Fitting an antibody to a Paenibacillus HPr family protein

How does an antibody grip a surface where acidic side chains lie among basic and greasy ones? That is the problem on this HPr family phosphocarrier protein from Paenibacillus, where strands and helices meet. Every structure and binding outcome here is computed, and none is measured.

The target: MRVHEFAVKEQLSREQLVHISTEASRFSSTITITYSIGESEHRIDVKSLLGMMLMIVVPGSTIRMTAAGEDDLEALEYLIPMLEGSGQYLTTD

The starting antibody Fv: VH: QVQLVQSGAEVKKPGASVKVSCKASGYTFEESDFSWVRQAPGQGIEWMGWIEGDSGDTNYAQKVQGRVTMTTDRSTSTAYMDLRSLRSDDTAVYYCARSGYDKGKSVSEYSGMAVWGQGTTVTVSS VL: DVVMTQSPLSLPVTLGQPASISCRSSQSLLRRFGIIYLNWFQQRPGQSPRRLIYKASKRASGVPDRFSGSGSGTDFTLKISRVEAEDVGFYYCMQSLGKTYTFGGGTKVEIK

Predicted starting complex, target first:
């Protein structure tokens, strides 16, 4: 299992969310995002487009991505760049 | 600045146990995986196993399976390696090393065994 | 386990001259999307190992550009373009994919 906590991009289009979820489905690993709003913890399957669209409601927030399975490292190395923001307002992204 | 500081040298007799500690600082402990390796005098590096900082799940090298236990203590940010039933050929320098994502870059990147402890000499002799 | 084989075991070199170390894996280290999970480490006398190269060809932070890595699949090479006195020590390759890491047997670099 591999884990990384990072800030999400300020802007992700519907097309980008479809792409991320589709690309995530190419890996055999279970891929989840967890984050907190207040005291509530939320868990999303990255392979679920509906789940992803519900998560990207607060751009720039910090999330934790976990991958578990044979290709877990490959999955995170491929997917994190599609989601990770700089933690500030992006001028080129 | 990720740092790994290990416990001091140990002298043991055959049949005893040794527990080496590796205190981590400068990163999130639960995002880290810790490997343990050893190096006998004049020999190469032998990987002994690893432990996941988040789950505590372990994977041990076949040669030491059954004699080694790796644990973590999240409250102290410390990883431990316990080697039992010591033999003279267990005499080595024992290292911990961290794998995980680096912070402080615009793009995160996974680093395999990028940061090493200073080593702990374990001598097993009668 | 993936077996890592290094050659040569001992490499006497002349200062200022190039040096080359080979590493072979028993299985391909090339994974999906072109990622290669091969690392090179340097261990100077009396010191802990430090990482030089990761992903077969990427230099770790703070590593001089005289160090370079190449190769794919099962065959890998570490090169030092101009050997300096501080390069004396042991060099190891390591595979880092999956949950069982393995090291090569090591190469001792020493000045003639």

Numbering runs sequentially along each chain. Antibody residues are marked heavy-chain or light-chain, and their contact partners all belong to the target. Each trial is compared with the baseline, the best design so far.

1. Heavy-chain Ser108 hydrogen-bonds to His4 and Glu84, neighbouring Glu109 has no steady partner, and light-chain Tyr37 rests against Leu73 and Glu74. Would heavy-chain p.Ser108Arg + p.Glu109Asp + light-chain p.Tyr37Val be an upgrade? No, a large predicted downgrade. No reliable placement emerges. Lost hydrogen bonds or aromatic contact could be responsible, but the replacements cannot be judged separately.

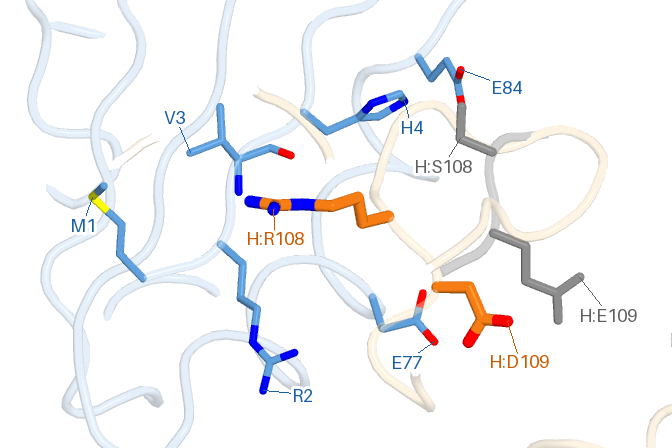
Heavy-chain p.Ser108Arg + p.Glu109Asp, overlaid on the earlier pose near target His4 and Glu84, with old side chains gray, new ones orange and target residues blue. Only one of the repeated predictions is pictured each time, with dashes for its possible hydrogen bonds; the discussion ignores those that don't recur across predictions.

2. Heavy-chain Ser106, in CDR-H3, only grazes Glu84. Does p.Ser106Ala make a weaker binder? No, predicted binding is about the same, and the baseline stays. Alanine grazes Glu84 too, suggesting that the hydroxyl contributes little.

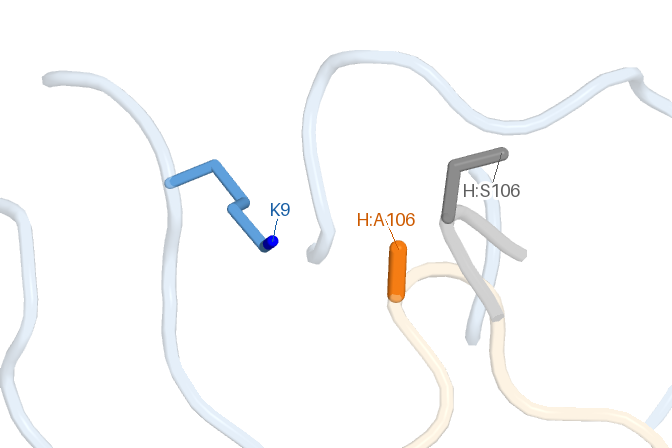
Heavy-chain p.Ser106Ala with target Lys9.

3. Heavy-chain Asp54 touches Met1 and Val3, heavy-chain Tyr101 lies against His4, Leu76 and Ile80, and light-chain Lys55 salt-bridges Glu77. Does heavy-chain p.Asp54Phe + p.Tyr101Arg + light-chain p.Lys55Tyr hurt or help? It hurts predicted binding. The phenylalanine keeps the same partners, the arginine pairs with Glu84, and the new tyrosine hydrogen-bonds to Glu77. But the antibody shifts, and heavy-chain Ser108 loses its bond to His4. The new charge pairing may not repay the lost packing.

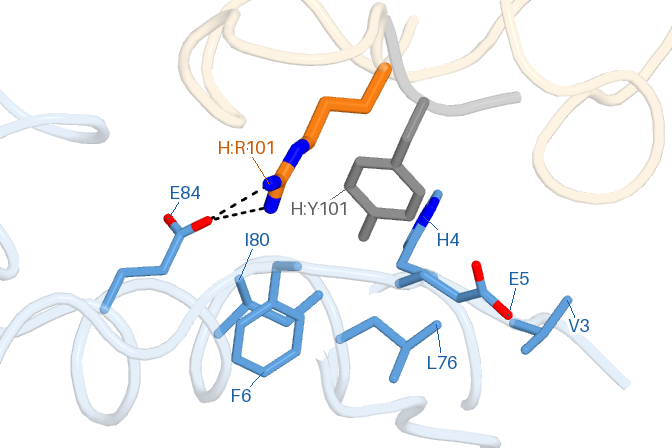
Heavy-chain p.Tyr101Arg with target His4, Leu76, Ile80 and Glu84.

4. Heavy-chain Glu31 hydrogen-bonds to His4 and the Glu5 backbone, light-chain Arg32 bonds to the Arg26 backbone, and light-chain Tyr101 brushes Arg2. Suppose we swap in heavy-chain p.Glu31Gly + light-chain p.Arg32Asn + p.Tyr101Phe: is that an upgrade? No, a predicted downgrade, with the docking uncertain. Glycine has no side chain to bond with, though either companion could also be at fault.

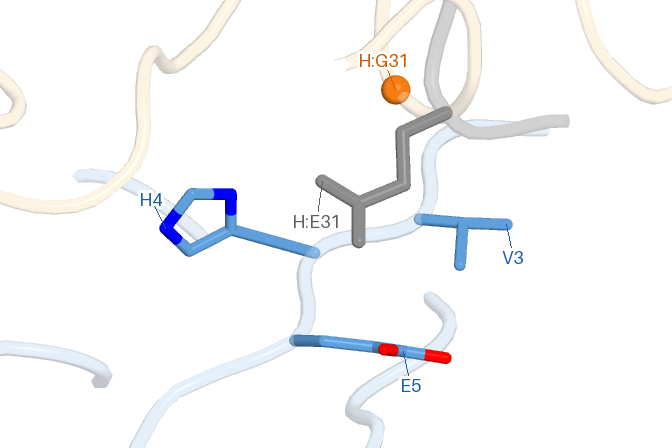
Heavy-chain p.Glu31Gly with target Val3, His4 and Glu5.

5. Light-chain Tyr101, in CDR-L3, makes only glancing contact with Arg2. Does p.Tyr101Asp alone weaken binding? Yes, the prediction is weaker, and no dependable pose appears. An acid near arginine sounds attractive, and the contacts do not explain the loss. Perhaps the ring supports the antibody's own loops.

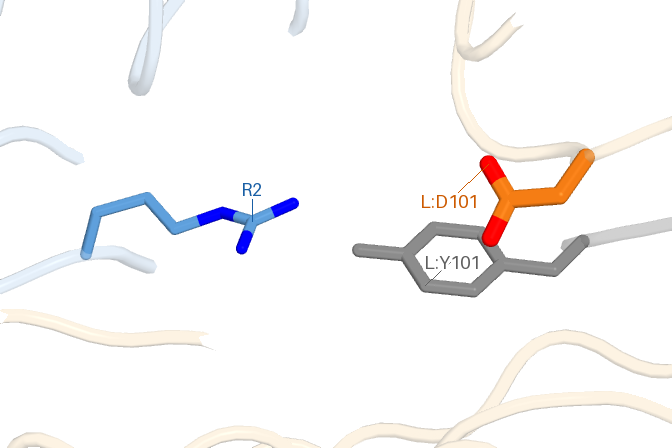
Light-chain p.Tyr101Asp with target Arg2.

6. Light-chain Phe33, in CDR-L1, nestles against Arg26, Phe27 and Tyr78. Will p.Phe33His hurt or help? It helps predicted binding and becomes the baseline. Histidine keeps only Tyr78, while heavy-chain Ser106 gains a backbone bond to Lys9 and heavy-chain Tyr110 reaches Glu77. The smaller, more polar ring may let the antibody settle better elsewhere.

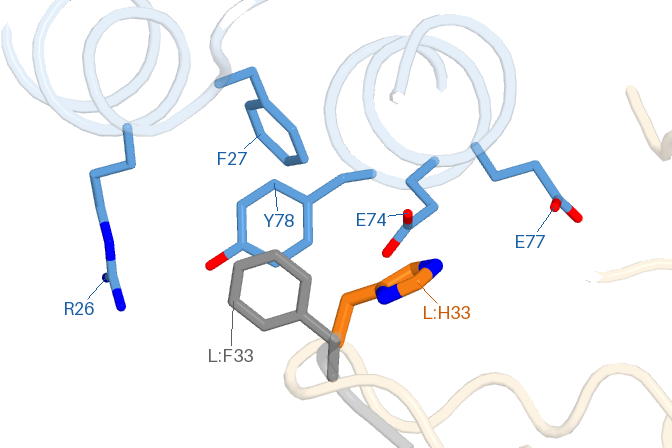
Light-chain p.Phe33His with target Arg26, Phe27 and Tyr78.

7. Heavy-chain Glu31, in CDR-H1, touches Val3 and bonds to His4 and the Glu5 backbone. Would p.Glu31Tyr be an upgrade? No, a steep predicted downgrade. Tyrosine lies against His4 and Glu5 and bonds to Glu5, but the His4 bond disappears and the pose shifts. Glutamate's carboxylate probably suits this strand better than a bulky ring.

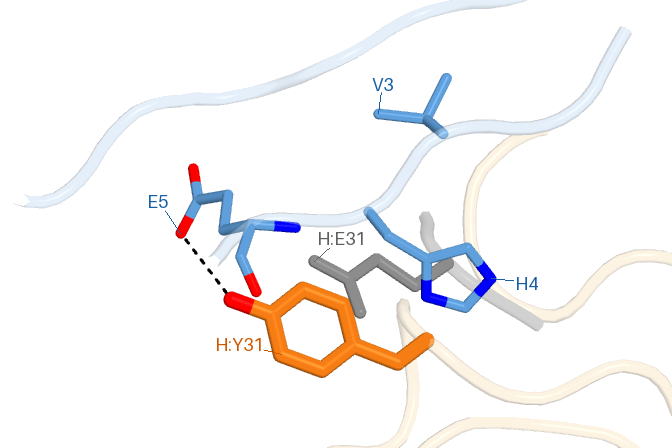
Heavy-chain p.Glu31Tyr with target Val3, His4 and Glu5.

8. Heavy-chain Glu52 bonds to the Met1 backbone but sits near the like-charged Asp72. Heavy-chain Ser106 bonds through its backbone to Lys9, and light-chain Ile35 touches Glu77. Does heavy-chain p.Glu52Leu + p.Ser106Gly + light-chain p.Ile35Arg make a weaker binder? No, a stronger one by prediction, and all three enter the baseline. Leucine meets Arg2, glycine skims the stretch around Gly87, and arginine salt-bridges Glu77. Better charge matching is a plausible cause, though no replacement is isolated.

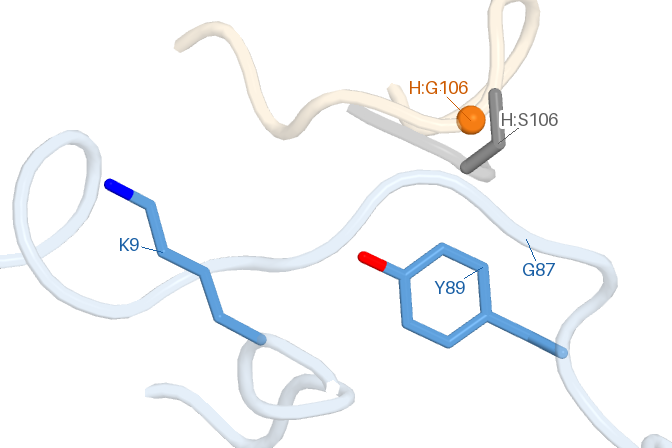
Heavy-chain p.Ser106Gly with target Lys9, Gly87 and Tyr89.

9. In this baseline, heavy-chain Glu31 still bonds to His4 but lies close to the negative Glu5. Does p.Glu31Tyr hurt or help now? It hurts predicted binding badly. Tyrosine again bonds to Glu5 and gives up the His4 bond, which apparently matters more than relieving the repulsion.

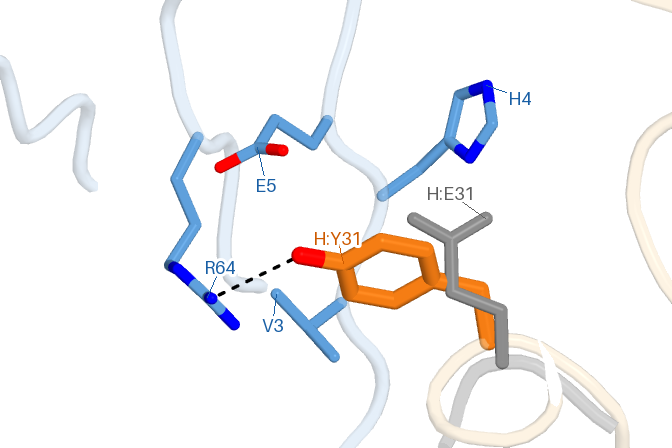
Heavy-chain p.Glu31Tyr with target His4, Glu5 and Arg64.

10. Heavy-chain Asp33 salt-bridges Arg2, while heavy-chain Gly106 and Val107 only skim the target. Suppose we make p.Asp33Glu + p.Gly106Leu + p.Val107Pro: is that an upgrade? No, a large predicted downgrade. The salt bridge survives, leucine grazes Pro81, and proline meets Glu77 and Ile80. The pose moves, however, and heavy-chain bonds to the Met1 and Glu5 backbones vanish. Bulk and stiffness may be redirecting CDR-H3.

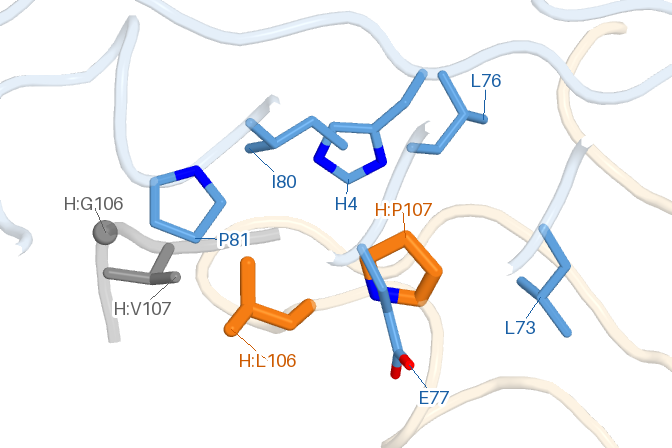
Heavy-chain p.Gly106Leu + p.Val107Pro near target Glu77, Ile80 and Pro81, with the old binder overlaid on the new pose.

11. Heavy-chain Tyr110 hydrogen-bonds to Arg2 and leans on Leu73 and Glu77. Does p.Tyr110Phe weaken binding? Yes, the prediction is much weaker, with no trustworthy placement. Only the hydroxyl is removed, so this baseline seems to depend on it, probably for the Arg2 bond.

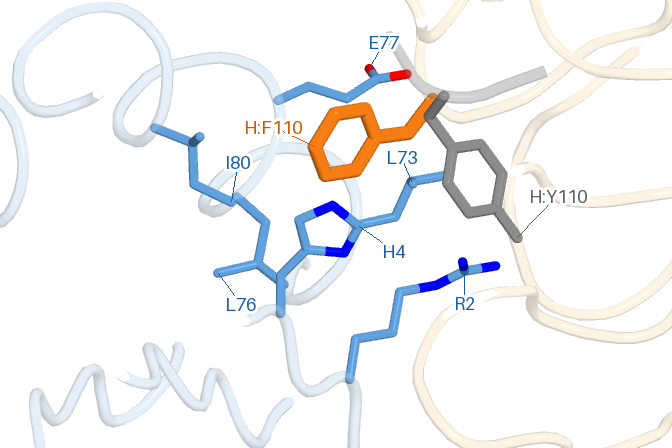
Heavy-chain p.Tyr110Phe with target Arg2, Leu73 and Glu77.

12. Heavy-chain Lys103 bonds to the Glu5 backbone and touches Tyr89, heavy-chain Gly106 brushes that same region, and light-chain Lys99 engages Gly69, Glu70 and Asp72. Will heavy-chain p.Lys103Val + p.Gly106His + light-chain p.Lys99Thr hurt or help? It hurts severely in the model, which cannot settle on a pose. Losing the light-chain salt bridge to Asp72 is one suspect among several.

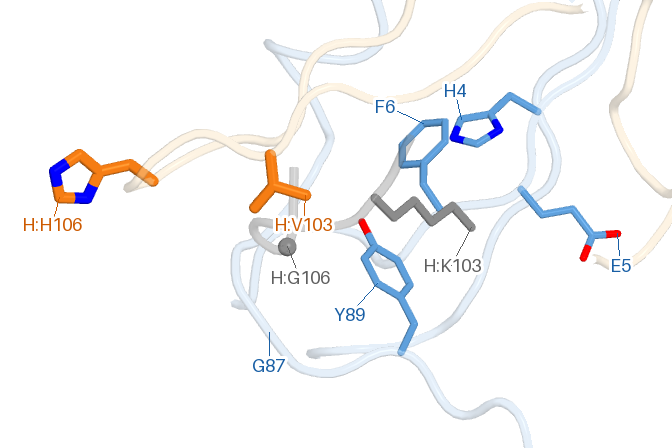
Heavy-chain p.Lys103Val + p.Gly106His, overlaid on the earlier pose near target Glu5, Gly87 and Tyr89.

13. Return to heavy-chain Tyr110, with its hold on Arg2, Leu73 and Glu77. Would p.Tyr110Ala be an upgrade? No, a major predicted downgrade, and the docking is again uncertain. Alanine lacks both hydroxyl and ring, so it presumably supplies neither the bond nor the packing.

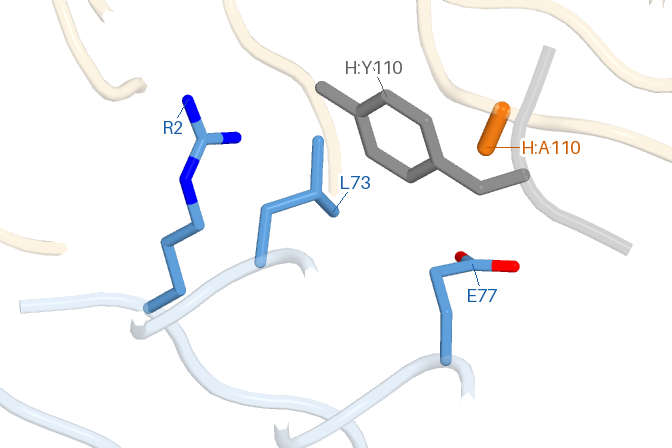
Heavy-chain p.Tyr110Ala, overlaid on the earlier pose near target Arg2, Leu73 and Glu77.

14. Heavy-chain Lys103 contacts Glu5 and Tyr89, heavy-chain Tyr110 contacts Arg2, Leu73 and Glu77, and heavy-chain Gly112 has no steady partner. Does p.Lys103Glu + p.Tyr110Phe + p.Gly112Tyr make a weaker binder? No, a stronger one by prediction, and this becomes the baseline. In a shifted pose, the glutamate makes no lasting contact, both rings lie against Leu73 and Glu77, and the new tyrosine bonds to Glu77. That added grip may explain why the hydroxyl needed in trial 11 is now dispensable.

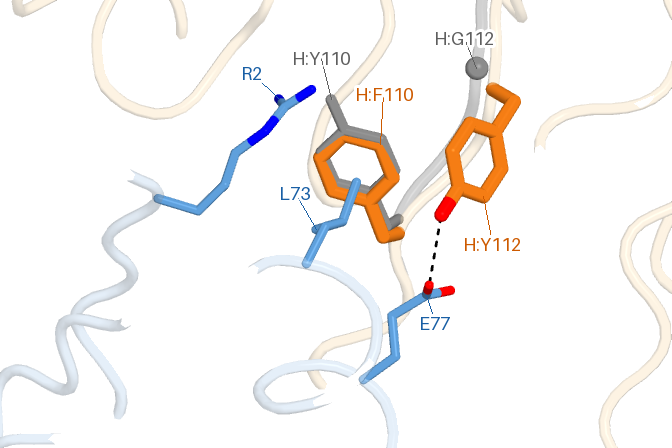
Heavy-chain p.Tyr110Phe + p.Gly112Tyr with target Arg2, Leu73 and Glu77.

15. Heavy-chain Ser108 bonds to His4 and Glu84, heavy-chain Tyr112 holds Leu73 and Glu77, and light-chain Arg35 salt-bridges Glu77. Does heavy-chain p.Ser108Tyr + p.Tyr112Arg + light-chain p.Arg35Pro hurt or help? It hurts predicted binding greatly. The pose shifts, with tyrosine against His4 and Ile80, the new arginine pairing with Glu77, and proline out of steady contact. Fresh salt bridges apparently cannot make up for the lost contacts, including the serine's hydrogen bonds.

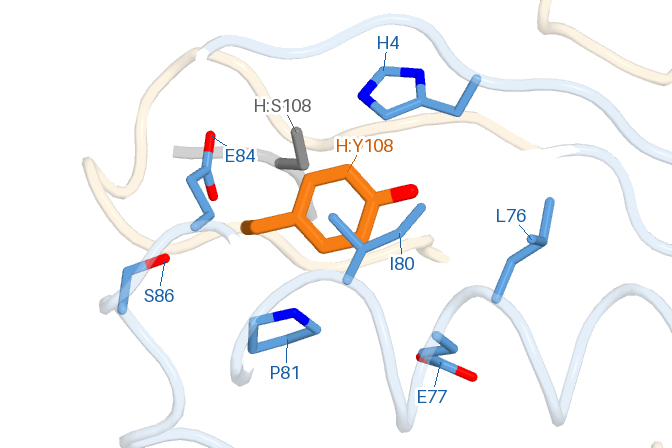
Heavy-chain p.Ser108Tyr with target His4, Ile80 and Glu84.

16. Heavy-chain Tyr112 covers Leu73 and hydrogen-bonds to Glu77. Suppose we swap in p.Tyr112Ala alone: is that an upgrade? No, a large predicted downgrade. Alanine keeps hold of neither residue, and the antibody moves. This supports the tyrosine as an important part of the gain in trial 14.

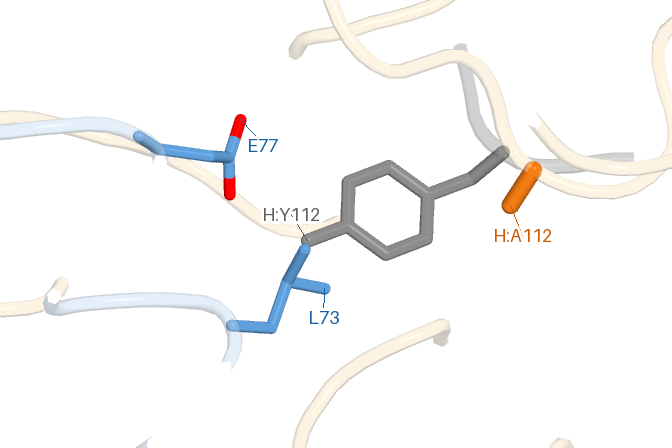
Heavy-chain p.Tyr112Ala with target Leu73 and Glu77.

The best design comes from trial 14 and carries heavy-chain p.Glu52Leu + p.Lys103Glu + p.Ser106Gly + p.Tyr110Phe + p.Gly112Tyr + light-chain p.Phe33His + p.Ile35Arg. Its interface is modelled with confidence, and it is predicted to bind far better than the start.

Its sequence: VH: QVQLVQSGAEVKKPGASVKVSCKASGYTFEESDFSWVRQAPGQGIEWMGWILGDSGDTNYAQKVQGRVTMTTDRSTSTAYMDLRSLRSDDTAVYYCARSGYDEGKGVSEFSYMAVWGQGTTVTVSS VL: DVVMTQSPLSLPVTLGQPASISCRSSQSLLRRHGRIYLNWFQQRPGQSPRRLIYKASKRASGVPDRFSGSGSGTDFTLKISRVEAEDVGFYYCMQSLGKTYTFGGGTKVEIK

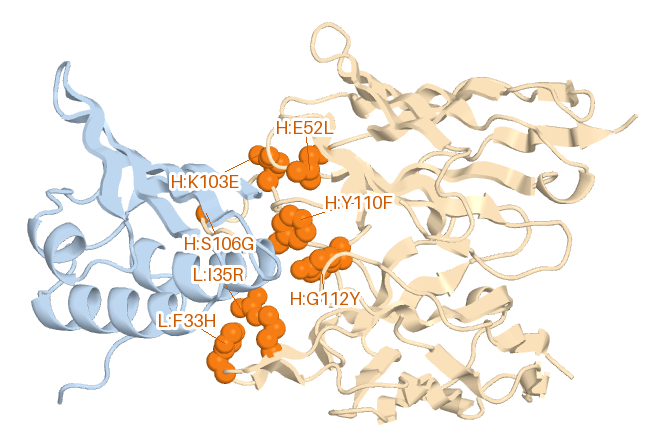
The whole final complex, with the target pale blue, the antibody pale orange and side chains that differ from the start as orange spheres.

So what does this target want? Along its first strand, the predictions favor polar partners: heavy-chain Glu31 for His4, heavy-chain Asp33 for Arg2, and a small heavy-chain Ser108 linking His4 to Glu84. Over target Leu73 and Glu77, they favor aromatic rings at heavy-chain 110 and 112, with tyrosine at 112 adding a hydrogen bond. Light-chain Arg31, Arg35 and Lys99 supply positive charge for Glu74, Glu77 and Asp72 respectively, although none is tested alone. Beside target Tyr78, histidine is preferred to phenylalanine at light-chain 33.

The predictions argue against tyrosine at heavy-chain 31, alanine at heavy-chain 110 or 112, and aspartate at light-chain 101. Bulk at heavy-chain 106 or 108 also fares poorly, though only in combinations. Finally, they favor keeping the hydroxyl at heavy-chain 110 unless other contacts, such as those of heavy-chain Tyr112, can compensate.